# Antibody Fv variants against ribosomal protein L41

Target, 60S ribosomal protein L41 from Ochrophyta: MQIFVGSNAYEVDPSTSVEALKLQIENAEFVPAHQICLMNGADELEEGTLETNGVEGDDALEMRMAVTSGMRKKWKKKRMRRLRRKRRKMRQRAR

Starting Fv, heavy and light chains: VH: QVQLVQSGAEVKKPGASVKVSCKAFGYTFTYISIHWVRQAPGQGLEWVGWIRPYNGKTNYAQKFQGRVTMTRDTSISTAYMELSRLRSDDTAVYYCARKEGPGQLGGIWGQGTMVTVSS VL: DIQMTQSPSSVSASVGDRVTIACRASESIYNYLNWYQQRPGKAPQLLIYAADNLESGVPSRFSGSGSGTDFTLTINSLQPEDFATYYCQQYYKKRPTFGGGTKLEIK

In silico complex, binder last:
């Protein structure tokens, strides 16, 4: 089924765990999964599956970030390291 | 095309039960809740409850708790609403509905099933 | 449960008029508010979701506004097909609730 997180569409299953969805968002949007807070209206998704949290097809979730300074810096550093590797690989192929 | 098709009109006596069916077409039945909403003649819309077809979980309006049972058969993409111990004030059109898009409840409605309870 | 209060209960208007219909929630529902149109003998049809988003195929003369507890449905330049009953409905809580309805009649 398709759901939305902010303006981005995600292909998921009712049995997909909240943790697994946060990992999908981490990979797609380059944000740390453990800092992701997902809201379905008034309800925060913390544990269980999308189904046990009452998430259905075509639902729109809000994403919010829980910030701890040390963890945020670590993820920024990891993201920058990945981008530098990709740029270096592109230069090597262009030769 | 997404569509909900309901069973035909029913006439019942007080104290009987009625079971209305709602067959889904054009989408994966298990992904989206089916809501039941009724409307007595000349009256407003009244939410009866919902069922999650994925696992059969239900939520009923307080007024109907203990008299309504919602079920589904995923093999034929069909939801059911059974109302027991019928009274004359249960005379209404009963709709099934599902959402379309991010709004909740009723972007797609069945055609309605008239249930008449008369002595 | 969240009570939804619609006003007026009925309104008479002419083709071409502008009409507003109000809906009030007993507590904040943010923007989790639907509007439905129901013509006589027909199932309700969704007009607006999330307070101000038009459902696909709904004419632009319909608009919704509001957030929190106070919401309005506005119909600009009424057409003959707009004479119907209109319902608001909250979906902020797991048990949705409807307003009592507003009947729009031809004058």

The site lay mostly on target loops, around an acidic, glycine-rich stretch from Gly54 to Asp59. It also took in Glu51 on a helix, Met1 and Phe4 on a strand, and the loop residues Pro14 and Gly41. Numbering is sequential along each chain and follows no antibody scheme.

All structures and binding effects were computed, and none was tested experimentally. Each step edited the best design so far, called the template.

## Step 1: heavy Ile32Tyr and Glu100Gly

Compared with the starting design, the binder carrying heavy Ile32Tyr in CDR-H1 and heavy Glu100Gly in CDR-H3 showed a predicted gain in affinity. Ile32 had only grazed target Glu56, Gly57 and Asp58, whereas the tyrosine lay against Gly57 and Asp58 and hydrogen-bonded to the latter. Elsewhere, heavy Arg52 lost its salt bridge to target Glu56.

Heavy position 100 made no lasting contact in either form, though removing a negative charge near an acidic site may have helped. The two contributions were not separated, and both edits entered the template.

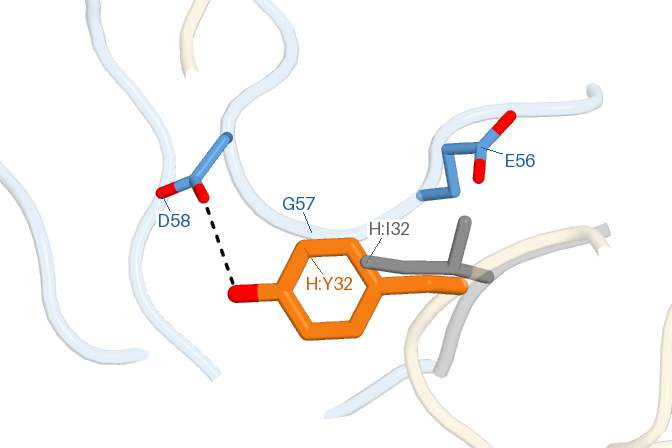
Heavy Ile32Tyr beside target Glu56, Gly57 and Asp58, with the old side chain gray, the new one orange and target residues blue. Only one of the repeated predictions is pictured each time, with dashes for its possible hydrogen bonds; a bond that most other predictions lack is treated as absent in the text.

## Step 2: heavy Lys99Arg and light Lys94Gln

Heavy Lys99Arg in CDR-H3 and light Lys94Gln in CDR-L3 left the Fv a much weaker predicted binder. Heavy Lys99 had rested against target Glu56 and Asp58, hydrogen-bonded to the Gly57 backbone and formed a salt bridge with Asp59. Light Lys94 had no regular partner.

The variant could not be placed reliably and was dropped. Arginine kept the charge, so its broader tip may have fitted poorly, but the light edit could also have contributed.

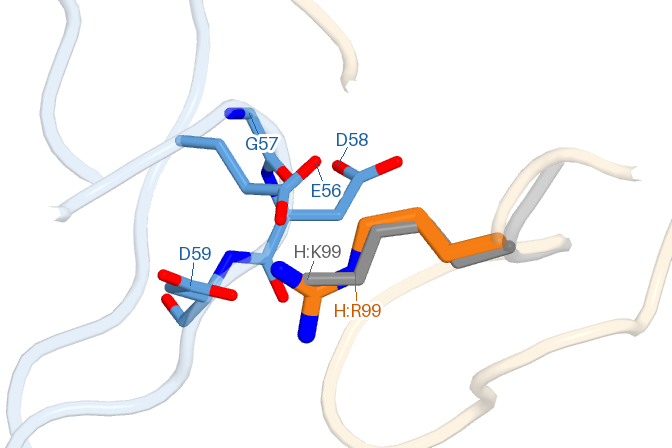
Heavy Lys99Arg, overlaid on the template's pose, with target Glu56 to Asp59.

## Step 3: heavy Lys99Ser and light Tyr92Ile

The variant with heavy Lys99Ser and light Tyr92Ile was expected to bind far more weakly than the template. Its pose was uncertain, but a short, neutral serine could not have replaced the salt bridge to target Asp59. The light edit also removed a CDR-L3 ring that had touched target Ala42. Either loss may have mattered, and neither edit was kept.

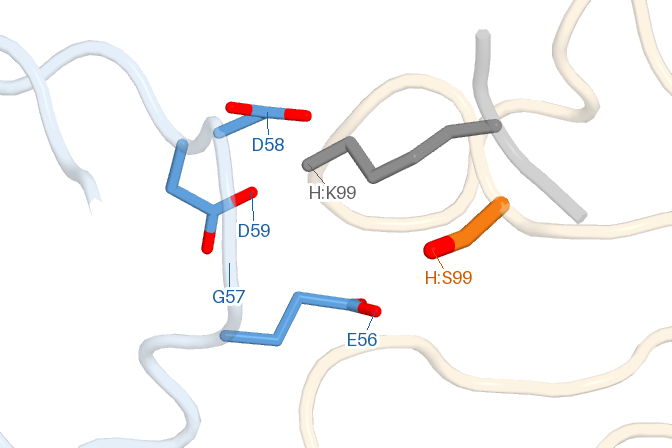
Heavy Lys99Ser, overlaid on the template's pose, with target Glu56 to Asp59.

## Step 4: heavy Tyr32Leu

In modeled binding, the heavy Tyr32Leu variant underperformed the template. No dependable pose emerged. Leucine lacked both the flat ring that had covered target Gly57 and a hydroxyl to offer Asp58, suggesting that hydrophobic bulk alone was insufficient. Tyrosine stayed.

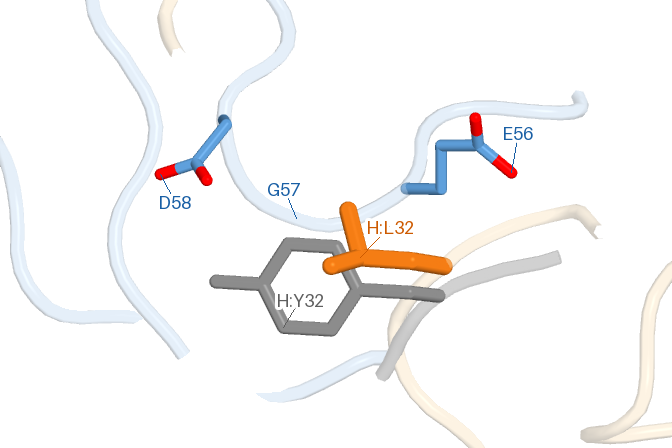
Heavy Tyr32Leu beside target Glu56, Gly57 and Asp58.

## Step 5: heavy Tyr32Arg and light Tyr32Asn

With heavy Tyr32Arg and light Tyr32Asn, the modeled complex seemed much more loosely bound. Two rings went at once, the heavy one from target Gly57 and Asp58 and the light one, in CDR-L1, from target Gly41. Arginine might in principle have paired with Asp58, but there was no trustworthy pose to examine. The pair was discarded.

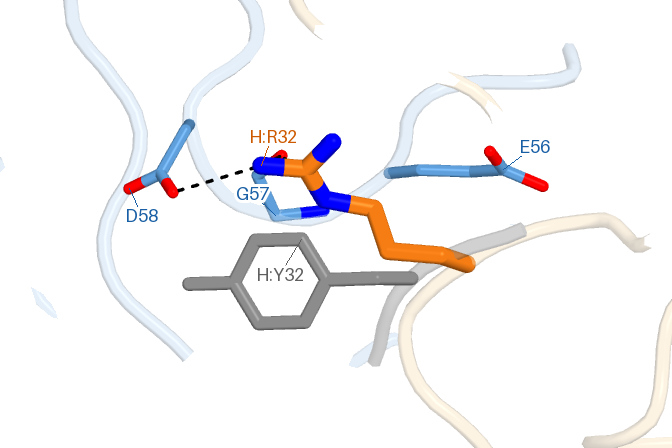
Heavy Tyr32Arg beside target Glu56, Gly57 and Asp58.

## Step 6: light Tyr32Phe

In the light Tyr32Phe mutant, predicted binding was preserved. Phenylalanine sat against target Gly41 as tyrosine had, which suggested that this contact did not need the hydroxyl. The template was left unchanged.

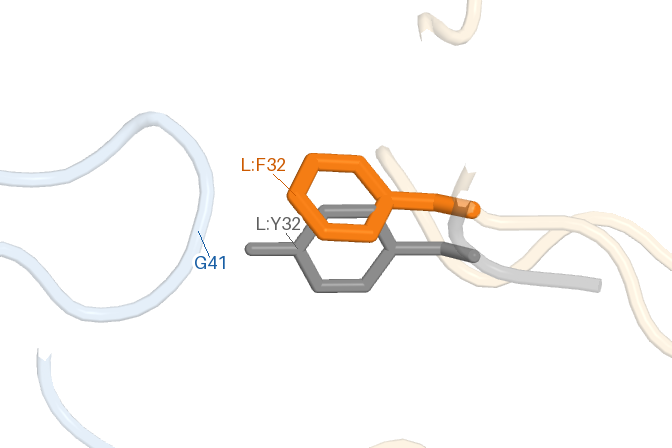
Light Tyr32Phe beside target Gly41.

## Step 7: heavy Tyr32His

Relative to the template, the binder carrying heavy Tyr32His showed a loss of computed affinity. Histidine touched target Gly57 and hydrogen-bonded to its backbone, but no longer engaged Asp58. Heavy Lys99 and Pro102 also lost their packing against target Glu56 and Asp58, respectively.

Heavy Arg52 gained a salt bridge to Glu56, and heavy Arg98 one to Asp58. These apparently did not offset the poorer fit, and the edit was dropped.

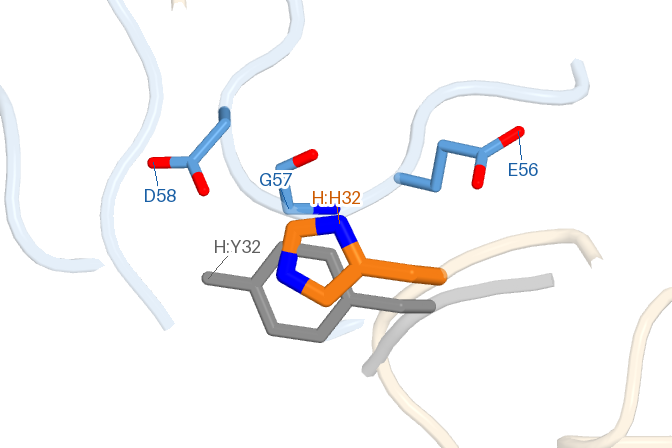
Heavy Tyr32His beside target Glu56, Gly57 and Asp58.

## Step 8: heavy Tyr31Arg

Heavy Tyr31Arg, in CDR-H1, left the Fv a far weaker binder in the prediction. The tyrosine had nestled against target Met1 and Pro14 while its backbone hydrogen-bonded to that of Gly57. The variant had no reliable pose, but a flexible, charged side chain was probably a poor match for that nonpolar patch. Tyr31 was retained.

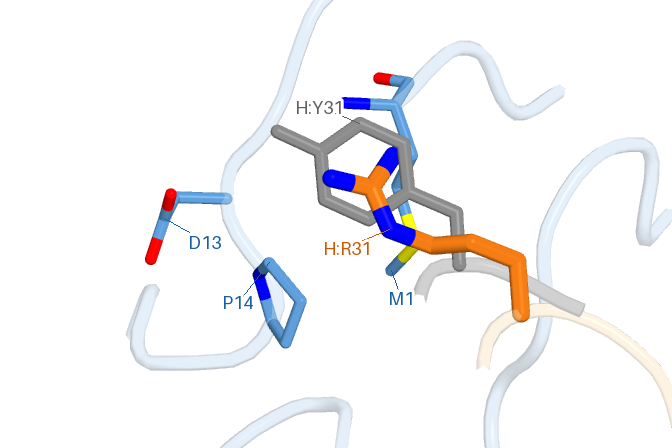
Heavy Tyr31Arg beside target Met1, Asp13 and Pro14.

## Step 9: heavy Asn55Ser

The heavy Asn55Ser variant, edited in CDR-H2, was expected to bind much more strongly than the template. Asparagine had already touched and hydrogen-bonded to target Glu51. Serine kept both interactions and added a hydrogen bond from its own backbone, perhaps because the smaller side chain let the loop settle closer to the carboxylate. This variant became the template.

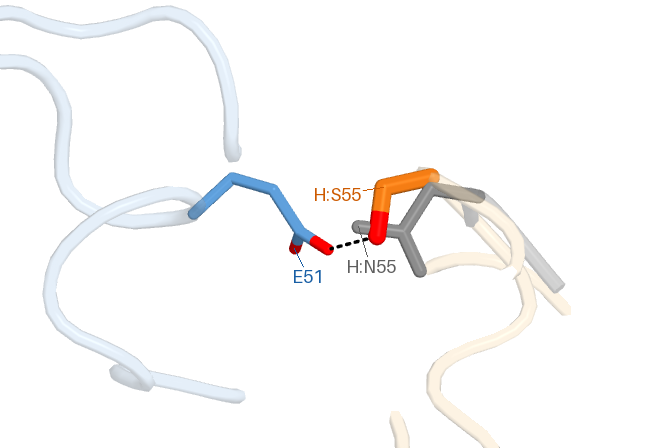
Heavy Asn55Ser beside target Glu51.

## Step 10: heavy Tyr32His and Ser55Ala

Predicted binding of the variant with heavy Tyr32His and Ser55Ala fell short of the template's. Histidine again engaged target Gly57 without Asp58, and alanine touched target Glu51 without hydrogen-bonding to it. Heavy Arg52 traded its hydrogen bonds to the target backbone at Gly54 and Val55 for one at Glu51.

Histidine had been unfavorable alone, so the cost of alanine remained unclear. Neither edit was carried forward.

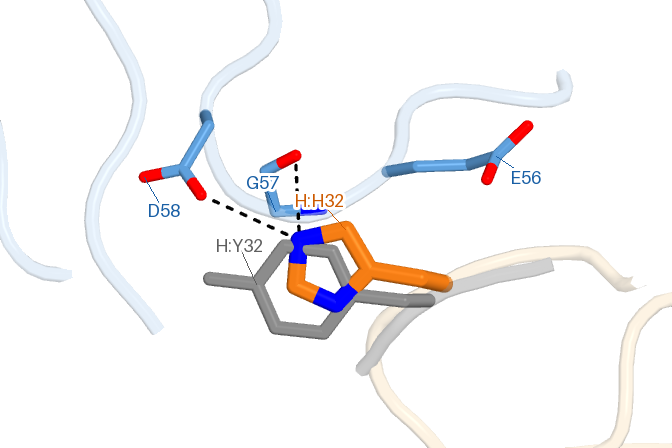
Heavy Tyr32His in the double variant, with target Glu56, Gly57 and Asp58.

## Step 11: heavy Tyr32Ala and Ser55His

With heavy Tyr32Ala and Ser55His, the computed complex seemed far more loosely bound. Its pose was unresolved. Alanine presumably gave up the ring's contacts with target Gly57 and Asp58, and histidine may have crowded target Glu51. Their shares could not be told apart, and the template stood.

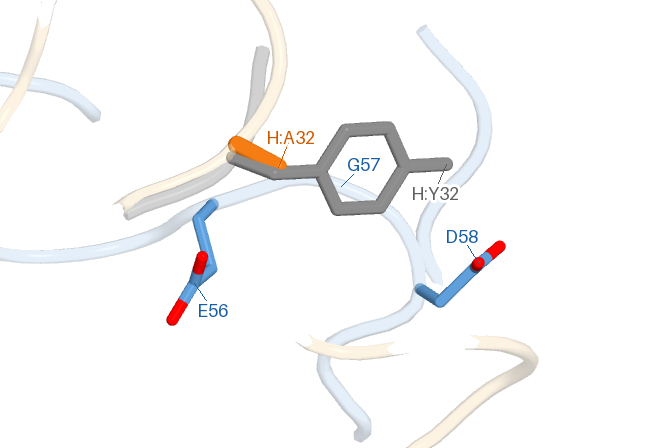
Heavy Tyr32Ala, overlaid on the template's pose, with target Glu56, Gly57 and Asp58.

## Step 12: heavy Leu105Pro and light Tyr30Ser

In the mutant with heavy Leu105Pro in CDR-H3 and light Tyr30Ser in CDR-L1, predicted binding was enhanced. Neither position touched the target consistently before or after, so the contacts did not explain the gain. Proline restricts the backbone and may have influenced loop shape, but it was not tried alone. Both edits joined the template.

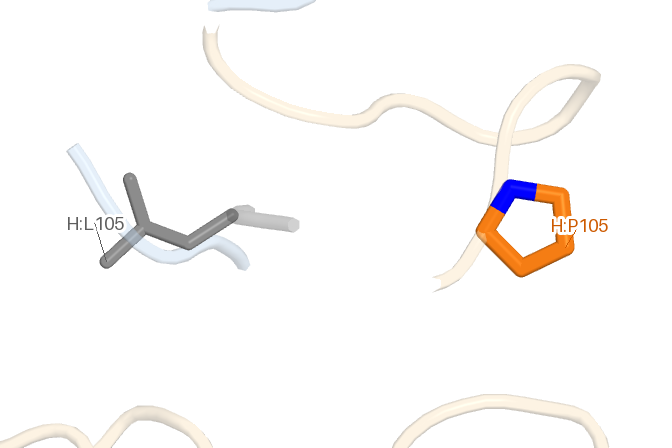
Heavy Leu105Pro with the two designs superposed and no target residue near enough to draw.

## Step 13: light Ser30Arg

Against the template, the binder carrying light Ser30Arg showed essentially no change in predicted affinity. Where serine had no steady partner, arginine formed a salt bridge with target Glu62, but it also approached target Arg64, and the pose moved. Attraction and repulsion may have roughly canceled. Serine stayed.

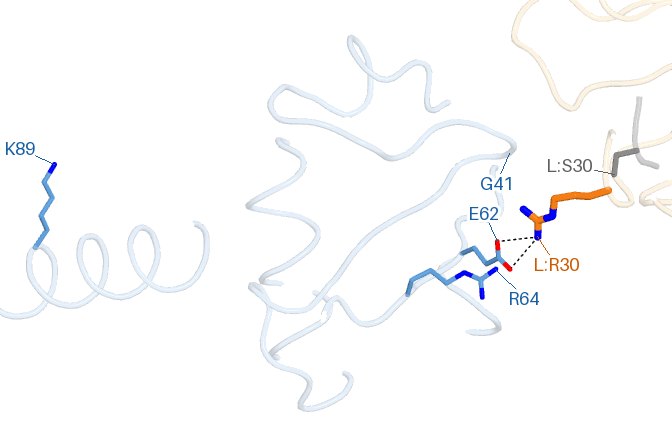
Light Ser30Arg with target Gly41, Glu62, Arg64 and Lys89.

## Step 14: heavy Arg52Glu and light Tyr32Asn

Heavy Arg52Glu in CDR-H2 and light Tyr32Asn left the Fv a much weaker binder in the model. Arg52 had lain against target Glu51 and Gly54, with a salt bridge to Glu51 and hydrogen bonds to the backbone of Gly54 and Val55. Glutamate instead put a like charge beside Glu51, while light Asn32 lost touch with target Gly41.

The Fv shifted, heavy Lys57 gained a salt bridge to target Glu51, and heavy Lys99 came away from target Glu56. Repulsion was a plausible cause of the loss, though the missing ring could have added to it. Both edits were dropped.

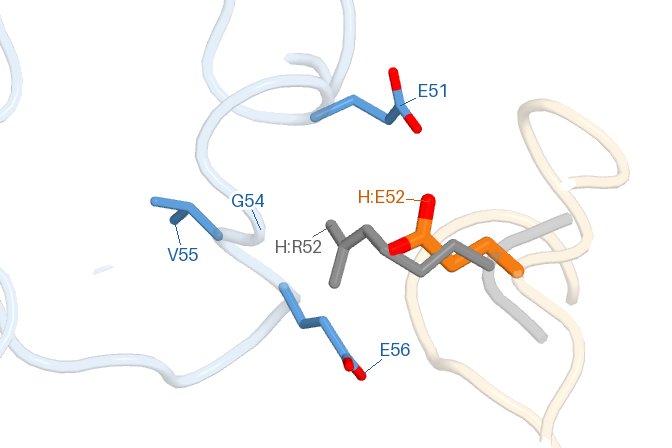
Heavy Arg52Glu with target Glu51, Gly54, Val55 and Glu56.

## Step 15: heavy Tyr32Asn

The heavy Tyr32Asn variant was expected to bind more weakly than the template. Asparagine hydrogen-bonded to the backbone of target Gly57 but lost the tyrosine's packing and its bond to Asp58. As with histidine, a shorter polar side chain appeared to be an incomplete substitute, and it was not kept.

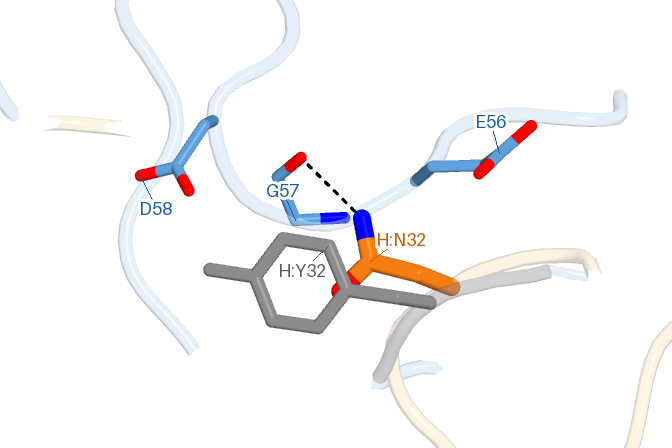
Heavy Tyr32Asn beside target Glu56, Gly57 and Asp58.

## Final design

The template from step 12 ranked highest and was predicted to bind far better than the start. It carried heavy Ile32Tyr, Asn55Ser, Glu100Gly and Leu105Pro, with light Tyr30Ser.

Final sequence: VH: QVQLVQSGAEVKKPGASVKVSCKAFGYTFTYYSIHWVRQAPGQGLEWVGWIRPYSGKTNYAQKFQGRVTMTRDTSISTAYMELSRLRSDDTAVYYCARKGGPGQPGGIWGQGTMVTVSS VL: DIQMTQSPSSVSASVGDRVTIACRASESISNYLNWYQQRPGKAPQLLIYAADNLESGVPSRFSGSGSGTDFTLTINSLQPEDFATYYCQQYYKKRPTFGGGTKLEIK

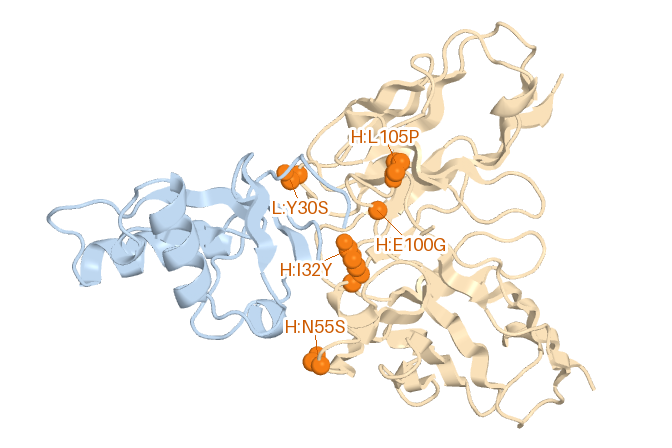
The final complex, with the target pale blue, the Fv pale orange and side chains that differ from the start as orange spheres.

## What the predictions favored

The heavy chain carried most of the modeled interface. The predictions favored tyrosine at heavy 31, against target Met1 and Pro14, and at heavy 32, where it covered Gly57 and hydrogen-bonded to Asp58. Small hydroxyl side chains suited the target's glutamates, with heavy Ser55 at Glu51 and the unvaried heavy Ser33 at Glu56.

Heavy Arg52 and Lys99 supplied positive charges for target Glu51 and Asp59 and also bonded to the loop backbone, although each was only edited alongside another residue. Heavy Pro102 lay against target Phe4 and Asp58, and either tyrosine or phenylalanine at light 32 served against target Gly41.

The predictions argued against aliphatic or shorter polar residues at heavy 32 and arginine at heavy 31. Less directly, they disfavored an acid at heavy 52, replacing heavy Lys99 and removing the ring at light 32. Despite the site's acidity, extra positive charge or a new salt bridge was not in itself enough to improve predicted binding.